# Designing a minibinder for a phage tail terminator

How can a small protein grip exposed β-strands where acidic, polar and hydrophobic side chains lie side by side? This site on the Ruthgordonvirinae tail terminator poses that problem, because covering its oily patches also takes water away from their polar neighbors.

Target sequence: MPQTDPLDELLKAIRAGGARAVGGDLPGDLDAALPLCQVLALPGSATFEAWGGRTLRREQPFDVYVLARSQVQAGDLAREIVDRIEGVHGPLIVTVDSLPHNVPEYNPRVKRCLFTVTASYSR

Starting binder, 81 residues: SIERYLEKYENYEKVPEEEVREIISFAERLGAKFLMAVRKGDNAIAFFAKRFPEGRYSLLIIEADKNGEIKYLKRIWYNEQ

Backbone model:
């Protein structure tokens, strides 16, 4: 029985807006892949419905790192994604937990902007 | 401002909290505070405020159908003055 893969569904939603995205490991030739979103799962949780029917709804948070050659590009793309990603995307309800902000990257040729979302889904 | 946005709905039928309890629970888990809900046809629209760090806050708008399924979710950002 197919079940929702919230990472895969979130990647589909990001890609549908035109952005490149990966879940987990970065590609070997990162320079050729920029700009790129790296989506990393955080610990999730589950909630039962209070109304007598037992519908399990899961809350899966993600960090979304937007990688680009410049900090301006990373920030602009991150804000564009936030504007488009919040809402209903197939089985997911996506909400933004934190707004995009710059974070350090030890590779000096890559700049990063981070925001956090939660994907809510059932099954 | 949030108040100015909500003026658009001042003539809509208000929906009691009990009818939108599940939506309120969902939004409260996200740190949002319930403001009001209105009727839109067979659907309800619930409005929430959420404060973010750095002097930001938002109006969160959730529309759900009669079965409680969220059909639409939108956020409008405001800066504190």
């Amino acid at each position: 029985m197919p079940q929702t893969d919230p990472l895969d569904e979130l990647l589909k939603a990001i890609r549908a807006g035109g952005a490149r995205a990966v879940g987990g490991d970065l590609p070997g030739d990162l320079d050729a892949a920029l700009p790129l979103c790296q989506v990393l799962a955080l610990p999730g949780s589950a909630t039962f419905e209070a109304w007598g029917g037992r519908t399990l709804r899961r809350e899966q948070p993600f960090d979304v790192y937007v990688l680009a050659r410049s900090q301006v590009q990373a920030g602009d793309l991150a804000r564009e994604i936030v504007d488009r990603i919040e809402g209903v995307h197939g089985p997911l309800i996506v909400t933004v937990d934190s707004l995009p902000h710059n974070v350090p990257e030890y590779n000096p040729r890559v700049k990063r902007c981070l925001f956090t979302v939660t994907a809510s889904y059932s099954r | 401002s949030i108040e100015r946005y909500l003026e658009k709905y001042e003539n809509y039928e208000k929906v009691p909290e009990e009818e939108v309890r599940e939506i309120i629970s969902f939004a409260e888990r996200l740190g949002a505070k319930f403001l009001m809900a209105v009727r839109k046809g067979d659907n309800a629209i619930a409005f929430f405020a959420k404060r973010f760090p750095e002097g930001r806050y938002s109006l969160l708008i959730i529309e759900a159908d009669k079965n409680g399924e969220i059909k639409y979710l939108k956020r409008i950002w405001y800066n504190e003055q």

Every complex here is a computed model, and every binding outcome is a prediction drawn from it, not a measurement. Each design is made from and compared with the reference, the best binder so far. Replacements and residues belong to the binder unless assigned to the target.

1. What does K50G do? Lys50, on strand 2, only grazes target Val96 and Asp97. The predicted effect is negative. Gly50 makes no lasting contact, so even that light touch may be useful, or glycine's flexibility may loosen the strand.

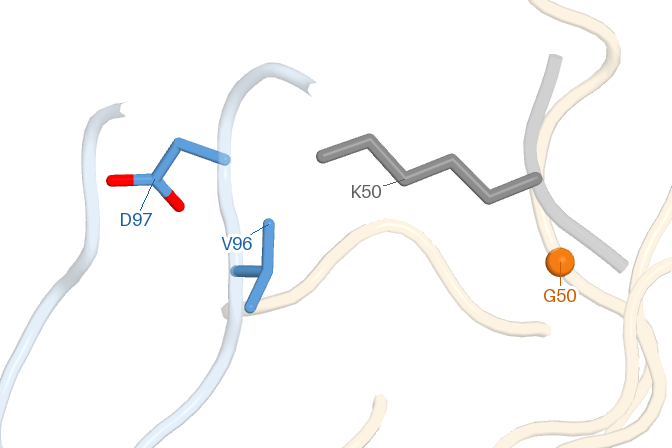
K50G beside target Val96 and Asp97, with the old side chain gray, the new one orange and target residues blue. Throughout, dashed lines are the polar contacts of just the one model drawn; the text counts only contacts that most of the models share.

2. How does E22Y/L30Q/R75H fare? On helix 2, Glu22 rests against target Trp51 and Leu30 against target Thr95. Arg75, on strand 4, forms a salt bridge with target Glu86 and a hydrogen bond to the backbone of target Val96. The modelled interface deteriorates sharply, leaving no reliable placement for the binder. Histidine probably lacks the reach and charge for that bridge, but any of the replacements could contribute.

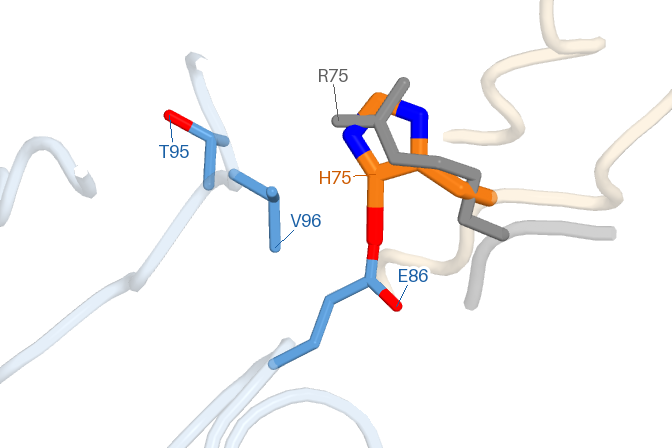
R75H beside target Glu86, Thr95 and Val96.

3. What follows from E22W/K71L/R75N? Glu22 and Arg75 meet target Trp51 and Glu86 respectively, while Lys71 on strand 4 brushes target Val88. Predicted affinity is much lower, and the binder's position is uncertain. This design and the previous one both replace Glu22 and Arg75, suggesting that at least one matters.

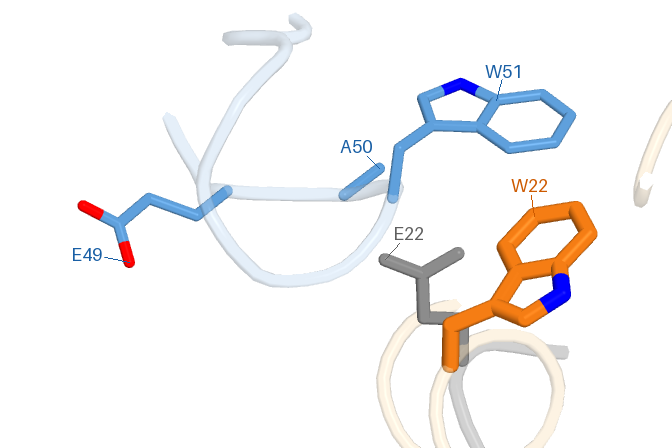
E22W near target Glu49, Ala50 and Trp51.

4. What about R29A/Y72F/L73V? Arg29 on helix 2 touches target Thr47 and pairs with target Glu59. On strand 4, Tyr72 skims target Val88, and Leu73 covers target Glu86, Gly87 and Thr95. The combination is expected to hurt badly. No dependable complex emerges, perhaps because shorter side chains sacrifice both a salt bridge and packing.

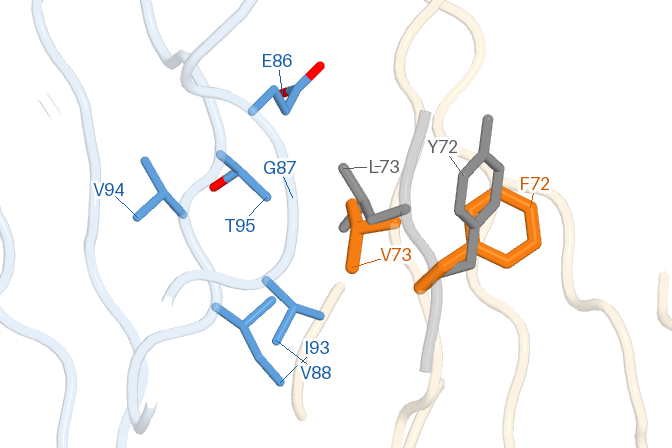
Y72F/L73V near target Glu86, Gly87, Val88, Ile93, Val94 and Thr95.

5. What does the charge reversal R56E do? Arg56, on strand 3, lies against target Leu99. The modelled interface improves, and this design becomes the reference. Glu56 keeps that contact, Phe52 gains packing against target Val96 and Leu99, and Glu54 hydrogen-bonds to the latter's backbone. With no new salt bridge to the target, the benefit may come from how these neighbors settle.

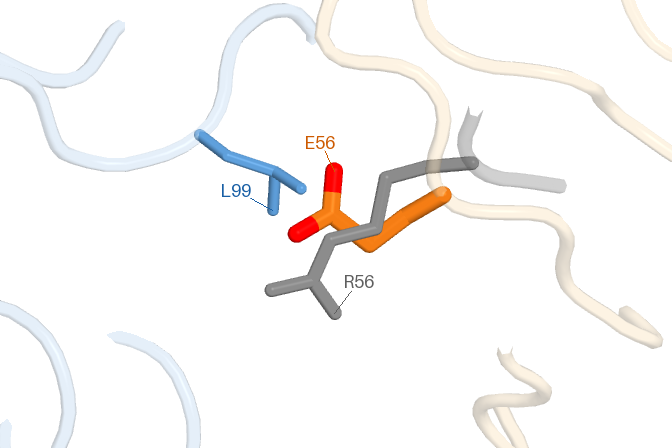
R56E beside target Leu99.

6. How does F26T/E69I/I70F compare? Phe26 on helix 2 touches target Ser120, while loop residues Glu69 and Ile70 meet target Trp51 and Ile93 respectively. The predicted effect is strongly negative, with no trustworthy binding geometry. A gap at position 26 or crowding at 70 is plausible, though neither is isolated.

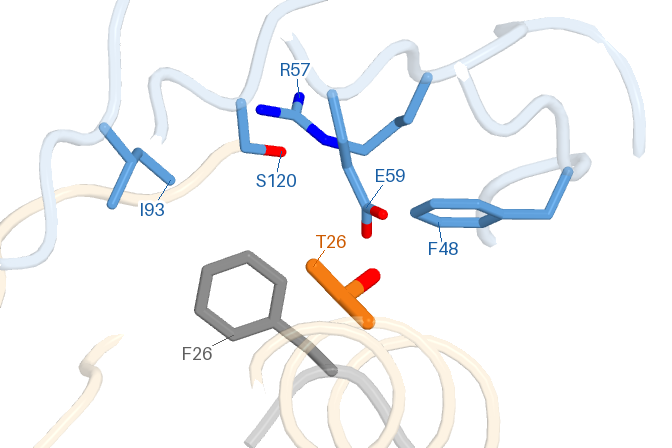
F26T among target Phe48, Arg57, Glu59, Ile93 and Ser120.

7. What happens with F26K/L73Q/R75K? Phe26 meets target Ser120, Leu73 covers target Glu86, Gly87 and Thr95, and Arg75 bridges to target Glu86 while touching target Val96. Predicted affinity is far lower, and the binder cannot be placed reliably. Keeping a positive charge at 75 is evidently not enough when two hydrophobic residues also turn polar.

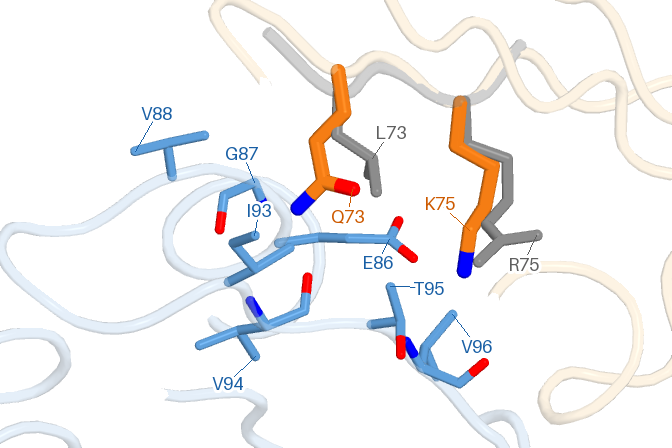
L73Q/R75K laid onto the earlier design's pose, near target Glu86, Gly87, Thr95 and Val96.

8. What does F52S change? Phe52, on strand 2, spreads across target Val96, Asp97 and Leu99. This replacement alone is expected to hurt greatly. The model finds no convincing arrangement, probably because small, polar serine cannot cover the hydrophobic patch as the ring does.

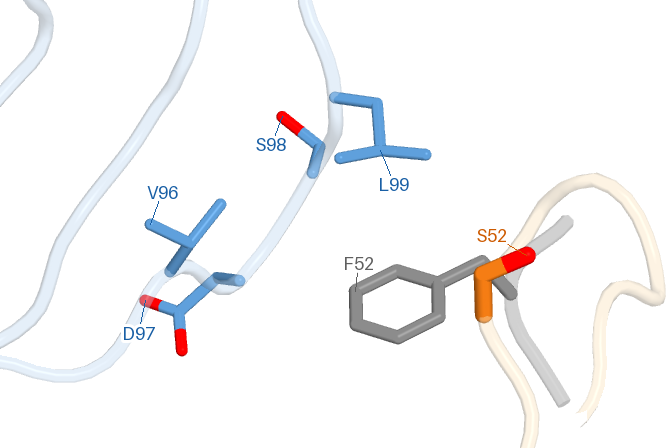
F52S beside target Val96, Asp97, Ser98 and Leu99.

9. How does L30H fare? Leu30 leans on target Thr95. Predicted affinity is higher, so L30H joins R56E in the reference. His30 packs against target Thr95 and Thr118 and hydrogen-bonds to target Glu59 and Asp97, while Arg75 gains a hydrogen bond to target Thr95. Phe26, Leu73 and Trp77 each lose a contact, but a ring that both packs and donates hydrogen bonds seems to suit this polar patch well enough to compensate.

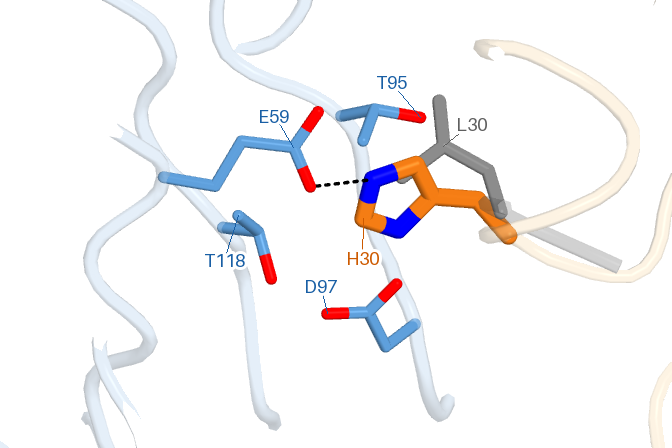
L30H among target Glu59, Thr95, Asp97 and Thr118.

10. What comes of E28A? Glu28, on helix 2, has no persistent target contact. Predicted affinity is essentially unchanged, and the reference stays. Ala28 also has no partner, which probably explains the result, although Phe52 loses a contact with target Ser98.

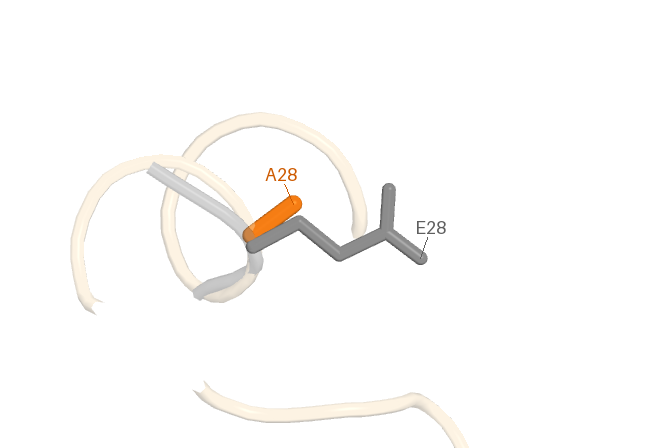
E28A, with no target residue close enough to draw.

11. What does N67D do? Asn67, in a loop, lightly touches target Trp51. The predicted effect is roughly neutral, so the replacement is not kept. Asp67 sits more fully against that ring, but the contact apparently adds little.

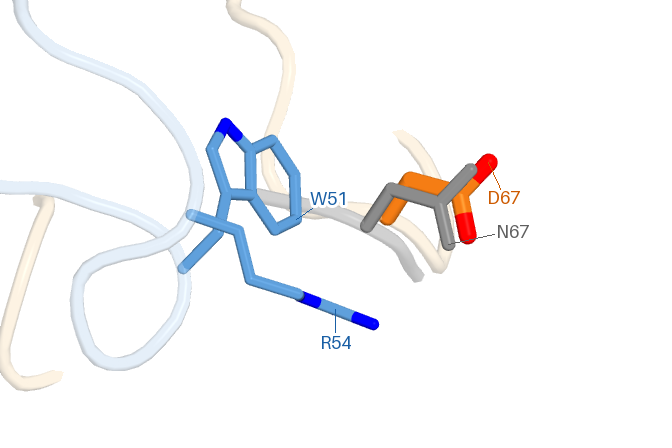
N67D near target Trp51 and Arg54.

12. How does A32N/N67D/W77H compare? Loop residue Ala32 has no steady partner, Asn67 grazes target Trp51, and Trp77 on strand 4 rests on target Leu99. The predicted effect is positive, and all three enter the reference. Asn32 stays out of contact, Asp67 makes a backbone hydrogen bond with target Trp51, His77 still meets target Leu99, and Phe26 gains packing on target Thr95. Since N67D alone is neutral, the gain likely involves the other replacements, separately or in combination.

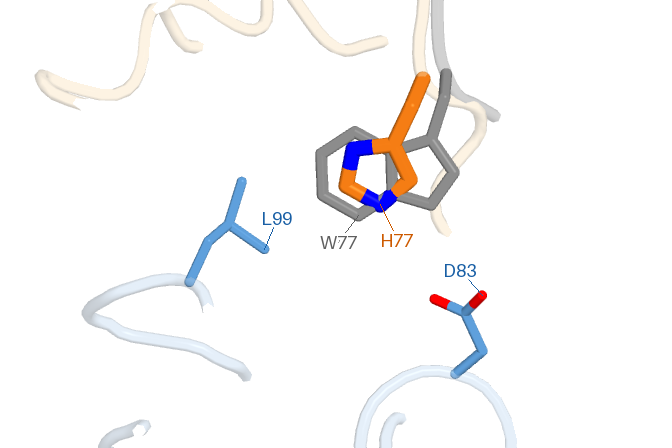
W77H near target Asp83 and Leu99.

13. What does the charge reversal R29E do? Arg29 now lies against target Phe48 and keeps its salt bridge to target Glu59. The modelled interface deteriorates. Glu29 puts a negative charge beside that carboxylate, probably turning attraction into repulsion, and Phe26 loses its contact with target Thr95.

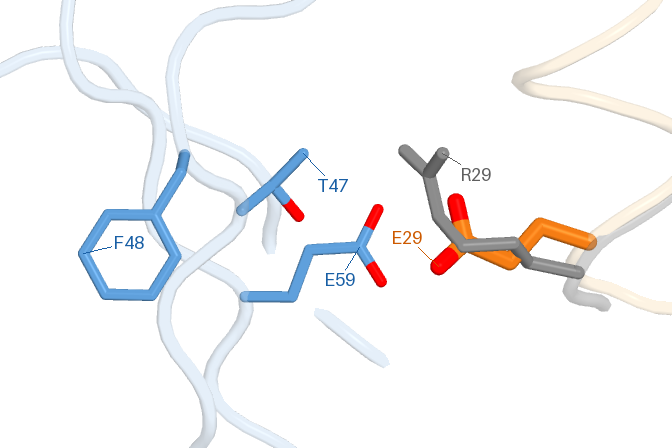
R29E beside target Thr47, Phe48 and Glu59.

14. What follows from E22M/F52T/E69V? Glu22 touches target Ala50 and Trp51 and hydrogen-bonds to the backbone of target Trp51 and Gly52. Phe52 covers target Val96 and Leu99, and Glu69 meets target Trp51. Predicted affinity is much lower. Met22 lies along target Glu49, Ala50 and Trp51 without those bonds, while Thr52 and Val69 lose steady contact. His30, Lys50 and Glu54 also shed contacts. Given F52S, removing the ring may explain much of the decline.

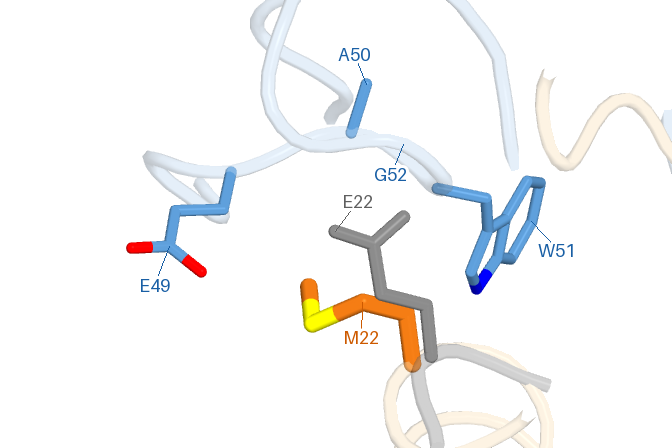
E22M beside target Glu49, Ala50, Trp51 and Gly52.

15. What about I23V/H30R/E54G? Ile23 on helix 2 has no regular target contact, His30 links target Glu59 and Asp97, and loop residue Glu54 touches target Leu99. The set is expected to hurt. Arg30 forms salt bridges with both acids and a hydrogen bond to target Thr118, yet Gly54 loses contact, and Lys50 and Arg75 lose hydrogen bonds to target Val96 and Thr95 respectively. Those losses may outweigh the new bridges, though no single replacement can be blamed.

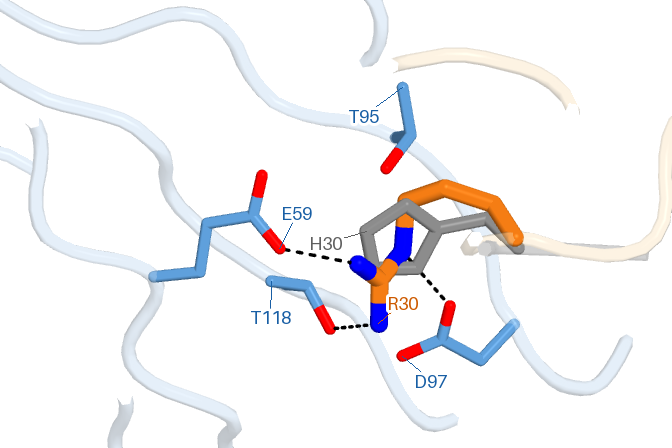
H30R among target Glu59, Thr95, Asp97 and Thr118.

16. How does E22D/F52L/E56I fare? Glu22 holds the backbone of target Trp51 and Gly52, Phe52 covers target Val96 and Leu99, and Glu56 also meets that leucine. The modelled interface deteriorates severely, leaving the binding geometry unresolved. Aspartate preserves charge and leucine preserves hydrophobicity, so reach and shape may matter, although Ile56 could also be responsible.

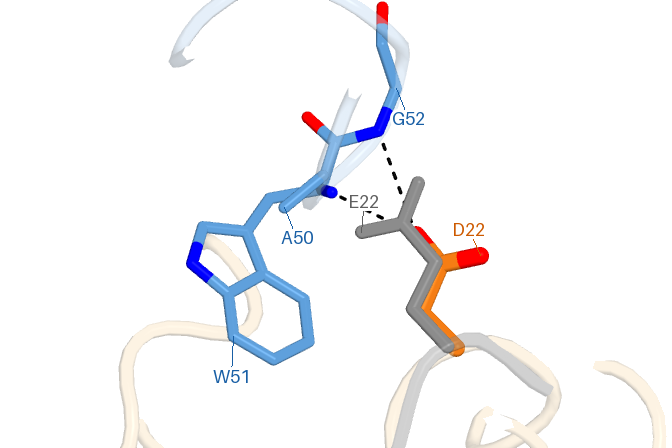
E22D near target Ala50, Trp51 and Gly52.

17. What does H30N change? His30 bonds to target Glu59 and Asp97 and rests on target Thr95 and Thr118. The predicted effect is negative. Asn30 hydrogen-bonds only to target Thr95, and Arg75 loses its bond there. The smaller amide apparently cannot span both acids, and new contacts from Gly68 and Leu73 do not make up for it.

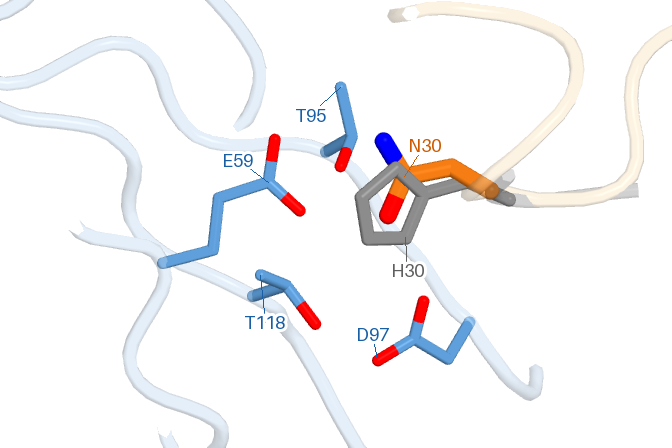
H30N among target Glu59, Thr95, Asp97 and Thr118.

The best overall is design 12, carrying L30H/A32N/R56E/N67D/W77H. Its predicted affinity is far higher than the starting binder's, and its interface is modelled with confidence.

Final sequence: SIERYLEKYENYEKVPEEEVREIISFAERHGNKFLMAVRKGDNAIAFFAKRFPEGEYSLLIIEADKDGEIKYLKRIHYNEQ

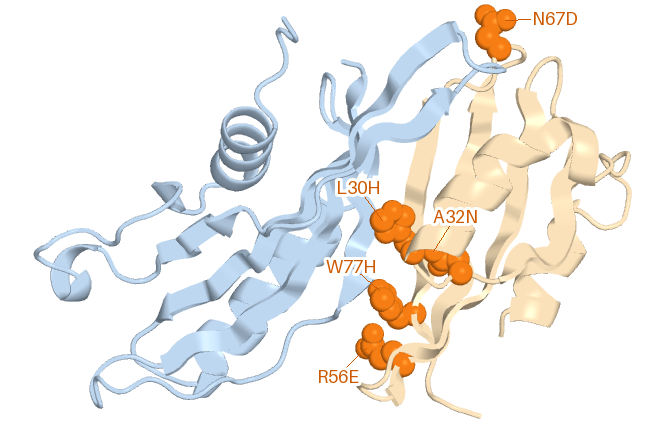
The whole final complex, with the target pale blue, the binder pale orange and side chains that differ from the start as orange spheres.

The predictions favor a binder that matches each patch of this mixed surface. Single replacements give the clearest support: an aromatic Phe52 over target Val96 and Leu99, a hydrogen-bonding His30 between target Glu59 and Asp97, and a positive Arg29 beside target Glu59. They also favor glutamate over arginine at 56, and lysine over glycine at 50, which in the final model bonds to the backbone of target Val96 and Asp97.

Combined replacements give less direct support for keeping a long, acidic Glu22 at the target's Trp51 loop, Arg75 paired with target Glu86, and hydrophobic Phe26, Ile70 and Leu73 against the target's strands. The predictions argue against shrinking the rings at 30 and 52, placing an acid at 29, or assuming that an added contact always makes a better interface.